# Side-chain changes in an antibody Fv against thioredoxin domain-containing protein 17

The antibody Fv covered a surface of thioredoxin domain-containing protein 17 formed by two strands, the loop joining them and neighbouring helices. All structures and binding effects described here were predicted by computation, and none was measured.

Target sequence: MGWEEKPVRGYAEFARTAQQHHGRPIFVLFSGDKDAAGHSWCPDCVTAEPVIRSELHNMPEGSIFIYCQVGDRAYWKDPNNEFRKNLKLTGVPTLLKYGTPQKLVEEECFKNRKY

Starting Fv: VH: QVQLVQSGAEVKKPGSSVKVSCKASGYTFTRYFISWVRQAPGQGLEYLGYIDPGIGIMNYNDKFKGRVTITADKSTSTAYMELSSLRSEDTAVYYCARYSLVSKALVFDVWGQGTMVTVSS VL: DVVMTQSPLSLPVTLGQPASISCRSSQSLSNFYPGDQLYWFQQRPGQSPRRLIYKVSNRASGVPDRFSGSGSGTDFTLKISRVEAEDVGVYYCMQLLENPFTFGQGTKLEIK

Folding the sequences together gives this model.
Amino acid sequence: MGWEEKPVRGYAEFARTAQQHHGRPIFVLFSGDKDAAGHSWCPDCVTAEPVIRSELHNMPEGSIFIYCQVGDRAYWKDPNNEFRKNLKLTGVPTLLKYGTPQKLVEEECFKNRKY
Amino acid sequence: QVQLVQSGAEVKKPGSSVKVSCKASGYTFTRYFISWVRQAPGQGLEYLGYIDPGIGIMNYNDKFKGRVTITADKSTSTAYMELSSLRSEDTAVYYCARYSLVSKALVFDVWGQGTMVTVSS
Amino acid sequence: DVVMTQSPLSLPVTLGQPASISCRSSQSLSNFYPGDQLYWFQQRPGQSPRRLIYKVSNRASGVPDRFSGSGSGTDFTLKISRVEAEDVGVYYCMQLLENPFTFGQGTKLEIK
């Protein structure tokens, strides 16, 4: 198996997990929280997740995929939340390759991904 | 206004260590990575590694395996690169540069002035 | 590691004439993210490196439009449409696809 998934919730758990695996390629999908039925408050995140997951086999051997639920809608809309403050995220979904300037934001995660 | 200012030139003996500082100003220090790059006299650029000052994660070029330590002090907005077990081939100008994960236009857009480290007996 | 190979390594050019610098990577710089992770830097004599081009073809702020970048996959080119005296220096390509980030060997541009 070429990659390993690490589901996390919130900024602190994301940061700890990234630290634990920092020697490997790390790809992170930041997504709005899902409820008990598995539904996210973030419609674009719902659209993006299956598209992104269909591409995970293209990650380098030994990659870590962090699936990060950022919090509920109220937390995400707070401009002072830790993801906005510390990572300068502007939207969800966001897929980034940690340690590089590679990212996809919002509709980029599911539209015209080759460009 | 955005600046990276490095510590002054150093002369070192083989086997010793050097610690170069890189003080950031004019921006929020924890929102950008700091990378270190060196250049031996008459040679090209060589990447050493980075630190994410916000989280404290570092990544090092394996070529320097165990000899490079990159740290950051958030309270002074200063990054450091320490190279141990110095050899004559470590003589180089050492640069810091910043980059953002979130903006492609802000990738290695600001460089420090460079710090000459000379290793000689 | 991704190896970046530049040619030529030395480039004497007559003022006002075009110049072209090739950069080839040992593996594709494309992935499922848009835009190949290839950057160009200029280092004038005695100065720190200065970014010219980010993500293949985007000129950095303050870079004259006589500089342009192109290419994809493993082959990339920096062009200067009309070389000026201030263009003297060493030009580096750099890949930011994966760590460790790596530079080409450099191309020294001189006025002949």
């Amino acid at each position: 198996m070429g990659w390993e998934e690490k589901p996390v919730r919130g900024y602190a758990e994301f940061a700890r997990t990234a630290q634990q695996h920092h020697g490997r390629p790390i790809f992170v999908l930041f997504s709005g929280d899902k409820d008990a039925a598995g539904h996210s408050w973030c419609p674009d995140c719902v659209t993006a997740e299956p598209v992104i997951r269909s591409e995970l086999h293209n990650m380098p051997e030994g990659s870590i995929f962090i699936y990060c639920q950022v919090g509920d809608r109220a937390y995400w809309k707070d401009p002072n939340n830790e993801f906005r403050k510390n990572l300068k995220l502007t939207g969800v979904p966001t897929l980034l390759k940690y340690g590089t300037p590679q990212k996809l934001v919002e509709e980029e995660c599911f539209k015209n991904r080759k460009y | 206004q955005v600046q990276l200012v490095q510590s002054g030139a150093e002369v070192k003996k083989p086997g010793s260590s050097v610690k170069v500082s890189c003080k950031a100003s004019g921006y929020t220090f924890t929102r950008y990575f700091i990378s270190w790059v060196r250049q031996a006299p008459g040679q090209g650029l060589e990447y050493l590694g980075y630190i994410d000052p916000g989280i404290g994660i570092m990544n090092y070029n394996d070529k320097f395996k165990g000899r490079v330590t990159i740290t950051a002090d958030k309270s002074t907005s200063t990054a450091y690169m320490e190279l141990s077990s110095l050899r004559s081939e470590d003589t180089a100008v050492y640069y810091c540069a910043r980059y953002s994960l979130v903006s492609k236009a802000l990738v290695f857009d600001v460089w420090g002035q460079g710090t000459m480290v000379t290793v000689s007996s | 590691d991704v190896v970046m190979t530049q040619s030529p390594l030395s480039l004497p050019v007559t003022l006002g004439q075009p110049a072209s610098i090739s950069c080839r990577s040992s593996q594709s710089l494309s992935n499922f993210y848009p835009g190949d992770q290839l950057y160009w830097f200029q280092q004038r004599p005695g100065q720190s490196p200065r970014r010219l081009i980010y993500k293949v073809s985007n000129r950095a702020s303050g870079v004259p439009d006589r500089f342009s970048g192109s290419g994809s996959g493993t082959d990339f080119t920096l062009k200067i449409s009309r070389v000026e005296a201030e263009d003297v220096g060493v030009y580096y390509c750099m890949q930011l696809l994966e760590n460790p980030f790596t530079f080409g060997q450099g191309t020294k541009l001189e006025i002949k």

Numbering runs sequentially along each chain rather than by an antibody scheme. Binder residues are marked heavy or light, and all others belong to the target. Each variant was built on and compared with the reference, the best design up to that point.

## 1. Heavy D52Q/light Y33F

With heavy D52Q/light Y33F, binding was expected to decrease relative to the reference. Heavy D52 in CDR-H2 had hydrogen-bonded to target Y98. Light Y33 in CDR-L1 had lain across the strands, bonding to the backbone of K97. The variant could not be placed reliably, and neither change could be blamed alone.

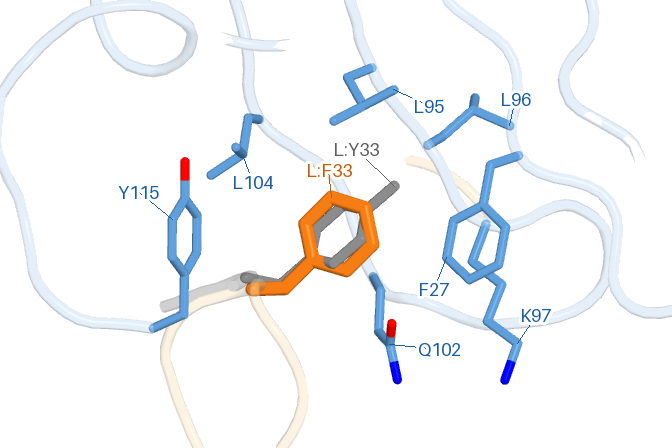
Light Y33F near target L95, K97 and L104, with the old side chain gray, the new one orange and target residues blue. Each close-up shows one of several predicted models, with close polar atoms joined by dashes; the text counts only contacts that most of the models share.

## 2. Light Q37N

The light Q37N variant was predicted to bind about as well as the reference. Both amides rested against target Q102, suggesting that this CDR-L1 contact did not need glutamine's full length.

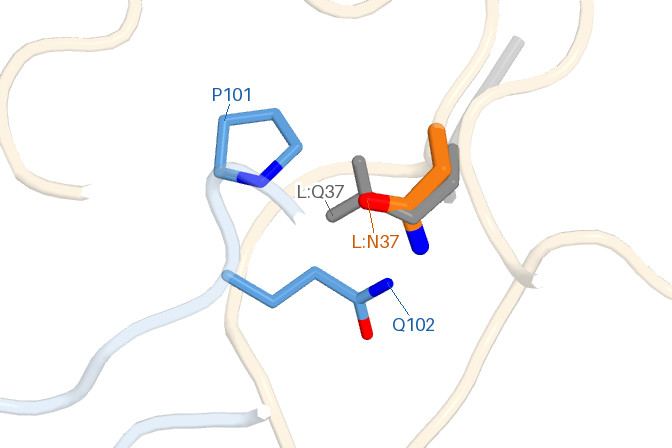
Light Q37N beside target P101 and Q102.

## 3. Light L96Q

When light L96Q was examined, modelled binding was greatly diminished. The CDR-L3 leucine had contacted target P101 while its backbone bonded to Q102. A polar amide may be a poor partner for the proline ring, although no dependable structure was obtained to show this.

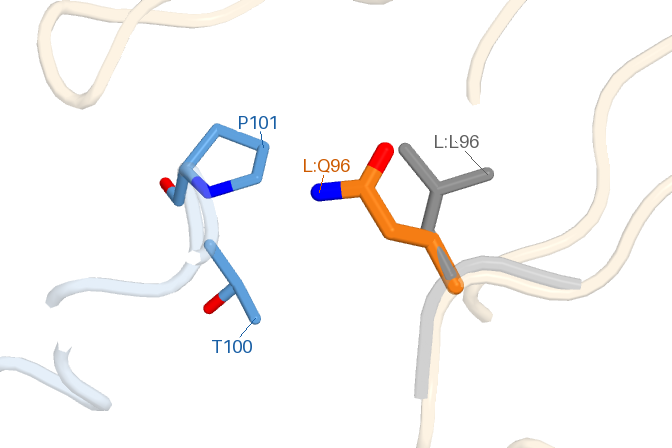
Light L96Q beside target T100 and P101.

## 4. Light F101W

Under light F101W, predicted affinity went down. The CDR-L3 phenylalanine had sat against target T100 in the loop between the strands. The larger indole may have crowded this site, but the variant's placement was uncertain.

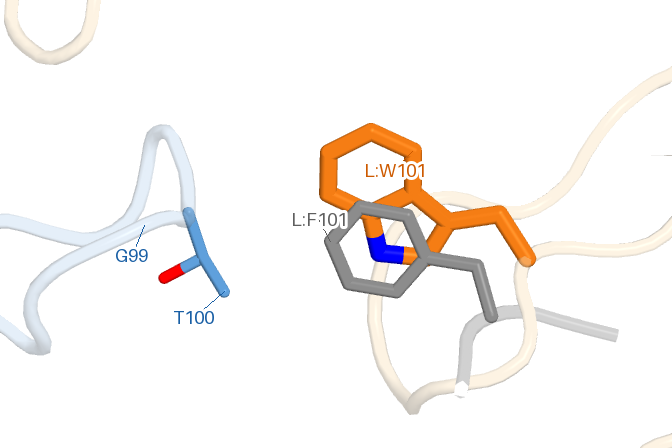
Light F101W near target G99 and T100.

## 5. Light Q37T

With light Q37T, binding was expected to stay level, and the starting design remained the reference. Threonine preserved the contact with target Q102. Elsewhere, light F32 reached E55, while heavy L101 lost contact with T100 and light Y33 no longer packed against K97.

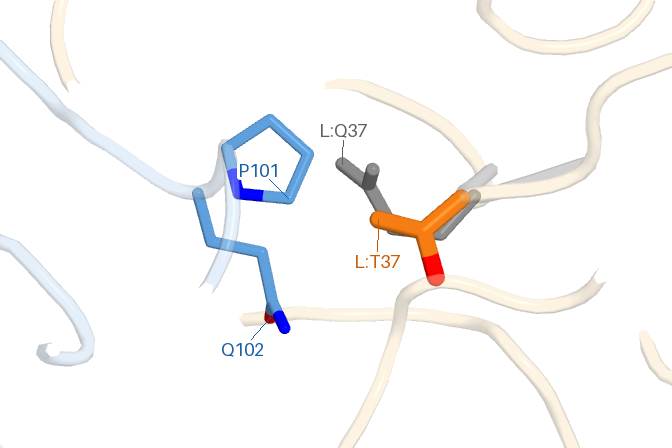
Light Q37T beside target P101 and Q102.

## 6. Heavy Y99I/light N31D

The heavy Y99I/light N31D variant was predicted to bind far worse. Heavy Y99 in CDR-H3 had hydrogen-bonded to the backbone of target G99, and light N31 in CDR-L1 to Q102. Isoleucine lacks the hydroxyl, and aspartate replaces a hydrogen-bond donor with a charge. Either could have mattered, and no reliable structure emerged.

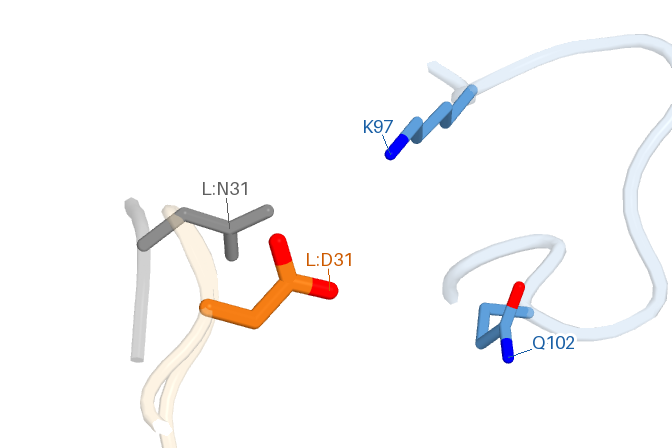
Light N31D near target K97 and Q102.

## 7. Heavy R31G

Heavy R31G enhanced modelled binding, and this variant became the reference. The CDR-H1 arginine had lain against target K85 and K88 and bonded to the K85 backbone, whereas glycine only grazed them. Heavy T30 gained a hydrogen bond to N86, and heavy Y32 lost one to K88. Removing a positive charge beside two lysines plausibly outweighed the lost contacts.

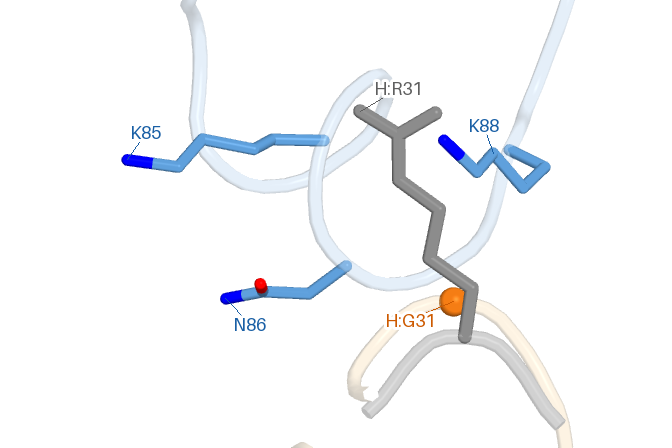
Heavy R31G near target K85, N86 and K88.

## 8. Heavy D52G/light Y33R

Under heavy D52G/light Y33R, predicted affinity fell sharply. Glycine removed the carboxylate that had bonded to target Y98. Arginine put a charge where an aromatic ring had met F27, L95, L96 and L104. Both changes were plausibly costly, but without a trustworthy structure or single variants their shares were unknown.

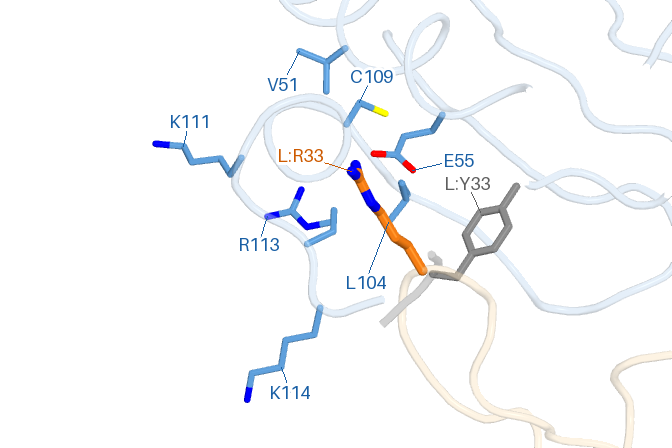
Light Y33R, laid onto the earlier design's pose, near target E55, L104 and R113.

## 9. Heavy K104P/light Y33F

With heavy K104P/light Y33F, binding was expected to increase, and both changes were carried forward. Light F33 kept the tyrosine's packing against the strands without its hydrogen bond to target K97, so the hydroxyl appeared dispensable here. Heavy position 104 in CDR-H3 only brushed K103 before and after, but proline may have stiffened the loop or relieved repulsion between lysines.

Neither change could be credited alone. The result did, however, cast suspicion on heavy D52Q as the source of the loss in variant 1.

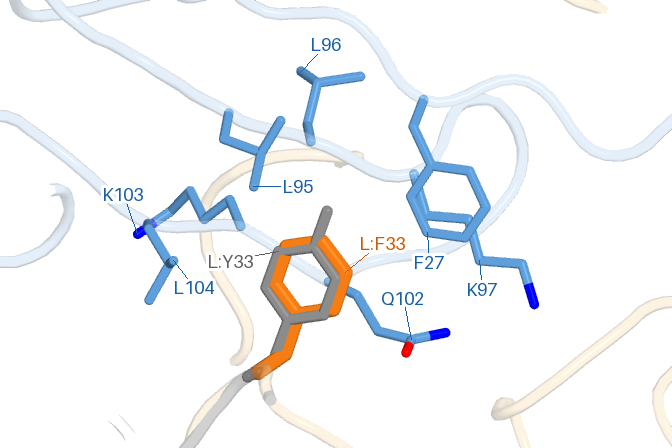
Light Y33F among target F27, L95, K97 and L104.

## 10. Light N31I/Y39L

The light N31I/Y39L variant was predicted to bind about the same and was not retained. Isoleucine gave up the hydrogen bond to target Q102, and light Q37 also lost contact with that residue. Leucine, likewise in CDR-L1, dropped the tyrosine's marginal contact with P101. The contacts did not explain why these losses were tolerated.

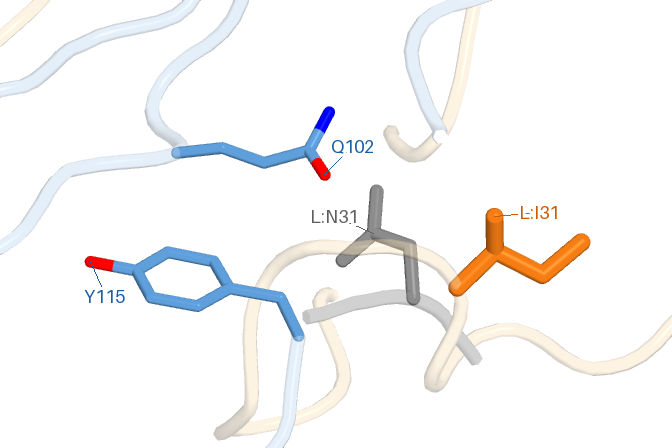
Light N31I near target Q102 and Y115.

## 11. Heavy L101T

When heavy L101T was examined, computed binding was diminished. The CDR-H3 leucine had covered target L96, Y98, G99 and T100, whereas threonine merely skimmed T100 and P101. The shorter, more polar side chain apparently could not fill the same space.

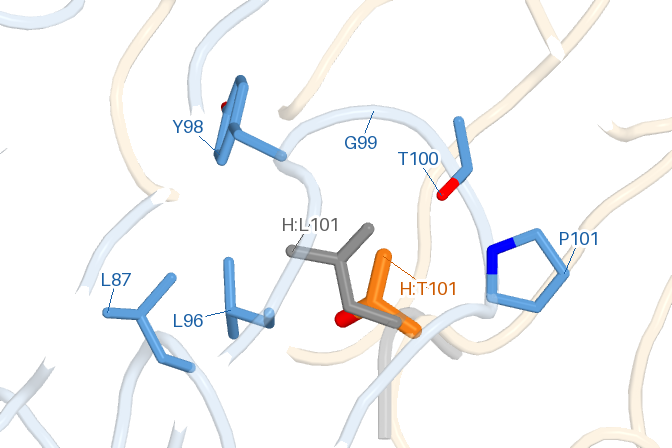
Heavy L101T near target L96, Y98, G99 and T100.

## 12. Heavy L106E

Under heavy L106E, predicted affinity went up, and the variant became the reference. Neither residue at this CDR-H3 position made a lasting target contact. Nearby, heavy P104 settled against target K103, while heavy V102 lost its backbone hydrogen bond to it. Direct contacts did not account for the gain, which might reflect a loop adjustment or longer-range attraction to target lysines.

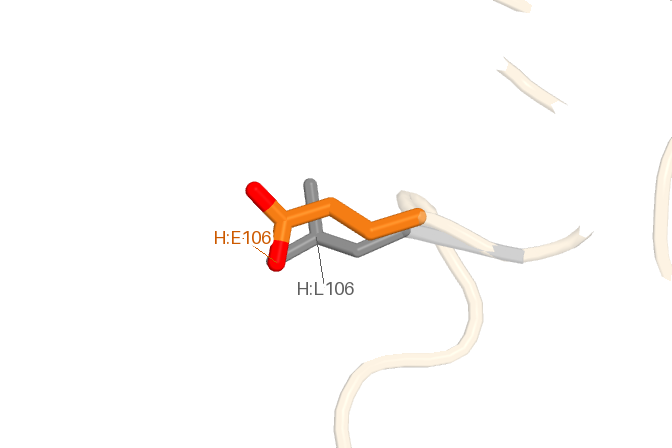
Heavy L106E, with no target residue close enough to be drawn.

## 13. Heavy G54V/light L96V

With heavy G54V/light L96V, binding was expected to stay level, and the reference stood. Heavy V54 in CDR-H2 met target Y11 and N86, where glycine had scarcely reached Y11. However, heavy I55 lost contacts with F14 and Q19, and heavy P104 with K103, so gains and losses may have cancelled. Light V96 kept the P101 contact and made a backbone hydrogen bond to Q102, consistent with a preference for nonpolar residues there.

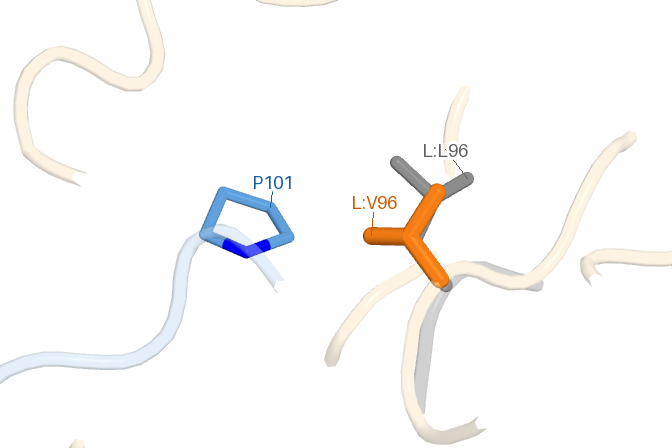
Light L96V beside target P101.

## 14. Heavy Y50L/light N31M

The heavy Y50L/light N31M variant was predicted to bind much more weakly. Leucine in CDR-H2 hardly reached target G99, on which the tyrosine had rested, and methionine lost the hydrogen bond to Q102. CDR-H3 contacts also shifted: heavy L101 left G99 and T100 for L87, heavy Y99 gained T100 and P101, and heavy P104 left K103. Because variant 10 had tolerated losing the Q102 bond, heavy Y50L was the likelier cause, though it was not tested alone.

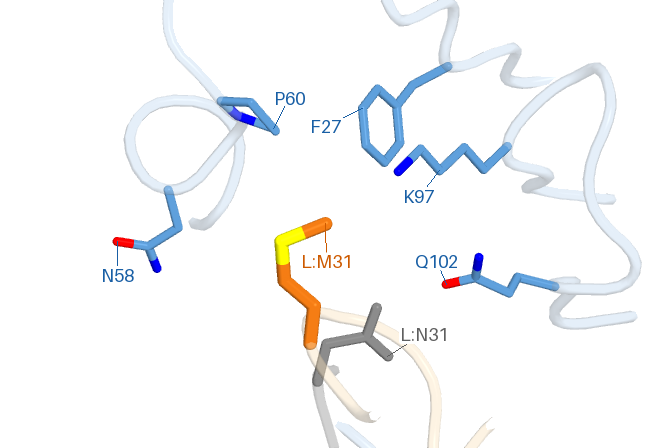
Light N31M near target P60, K97 and Q102.

## 15. Light N31S

Light N31S left modelled binding essentially unaffected and was not adopted. Serine maintained the hydrogen bond to target Q102, although light F32 lost contact with N58. A small hydroxyl seemed an adequate substitute for the amide.

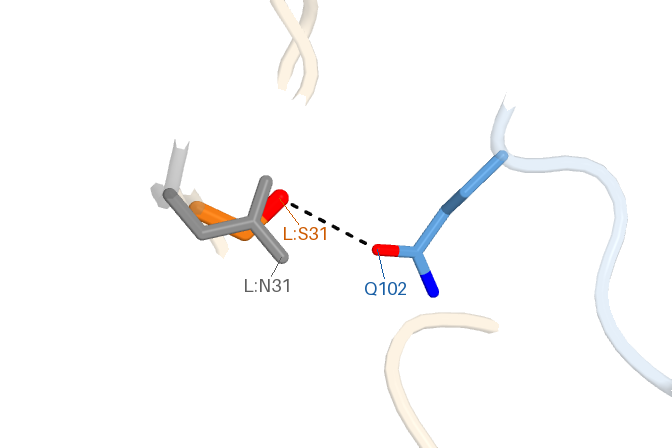
Light N31S beside target Q102.

## 16. Heavy T30N

Under heavy T30N, predicted affinity held steady, and the reference was kept. The CDR-H1 threonine had only a glancing contact with target N86 in the reference. Asparagine hydrogen-bonded to that residue, and heavy G31 added a bond between the backbones. These bonds may simply have replaced similar ones to water.

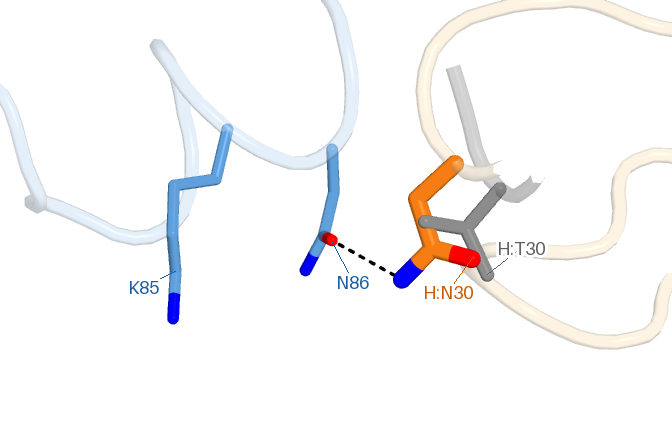
Heavy T30N near target K85 and N86.

## Best design and target preferences

The best design was variant 12, carrying heavy R31G/K104P/L106E and light Y33F. It was predicted to bind far better than the starting Fv, and its interface was modelled with confidence.

Final Fv: VH: QVQLVQSGAEVKKPGSSVKVSCKASGYTFTGYFISWVRQAPGQGLEYLGYIDPGIGIMNYNDKFKGRVTITADKSTSTAYMELSSLRSEDTAVYYCARYSLVSPAEVFDVWGQGTMVTVSS VL: DVVMTQSPLSLPVTLGQPASISCRSSQSLSNFFPGDQLYWFQQRPGQSPRRLIYKVSNRASGVPDRFSGSGSGTDFTLKISRVEAEDVGVYYCMQLLENPFTFGQGTKLEIK

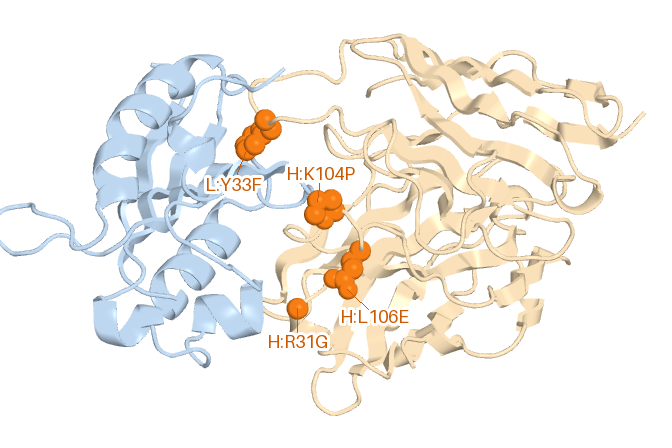
The whole final complex, with the target pale blue, the binder pale orange and side chains that differ from the start as orange spheres.

The predictions favored a binder that enclosed the target loop from Y98 to P101. That arrangement used tyrosines at heavy 50 and 99, aspartate at heavy 52 bonding to Y98, leucine at heavy 101, phenylalanine at light 101 and an aliphatic residue at light 96. On the adjoining strands, an aromatic ring at light 33 was favored and needed no hydroxyl. Evidence for heavy 50, 52 and 99 and light 33 came only from paired changes.

At the rim, the predictions favored less positive charge on the heavy chain, with glycine at 31, proline at 104 and glutamate at 106. Light 37 tolerated smaller polar residues, light 31 accepted serine, and extra hydrogen bonds to target N86 brought no evident benefit. The changes to avoid were polar replacements for the nonpolar loop contacts, a bulkier ring at light 101 and, less certainly, a charge at light 33 or loss of the heavy-chain tyrosines and aspartate.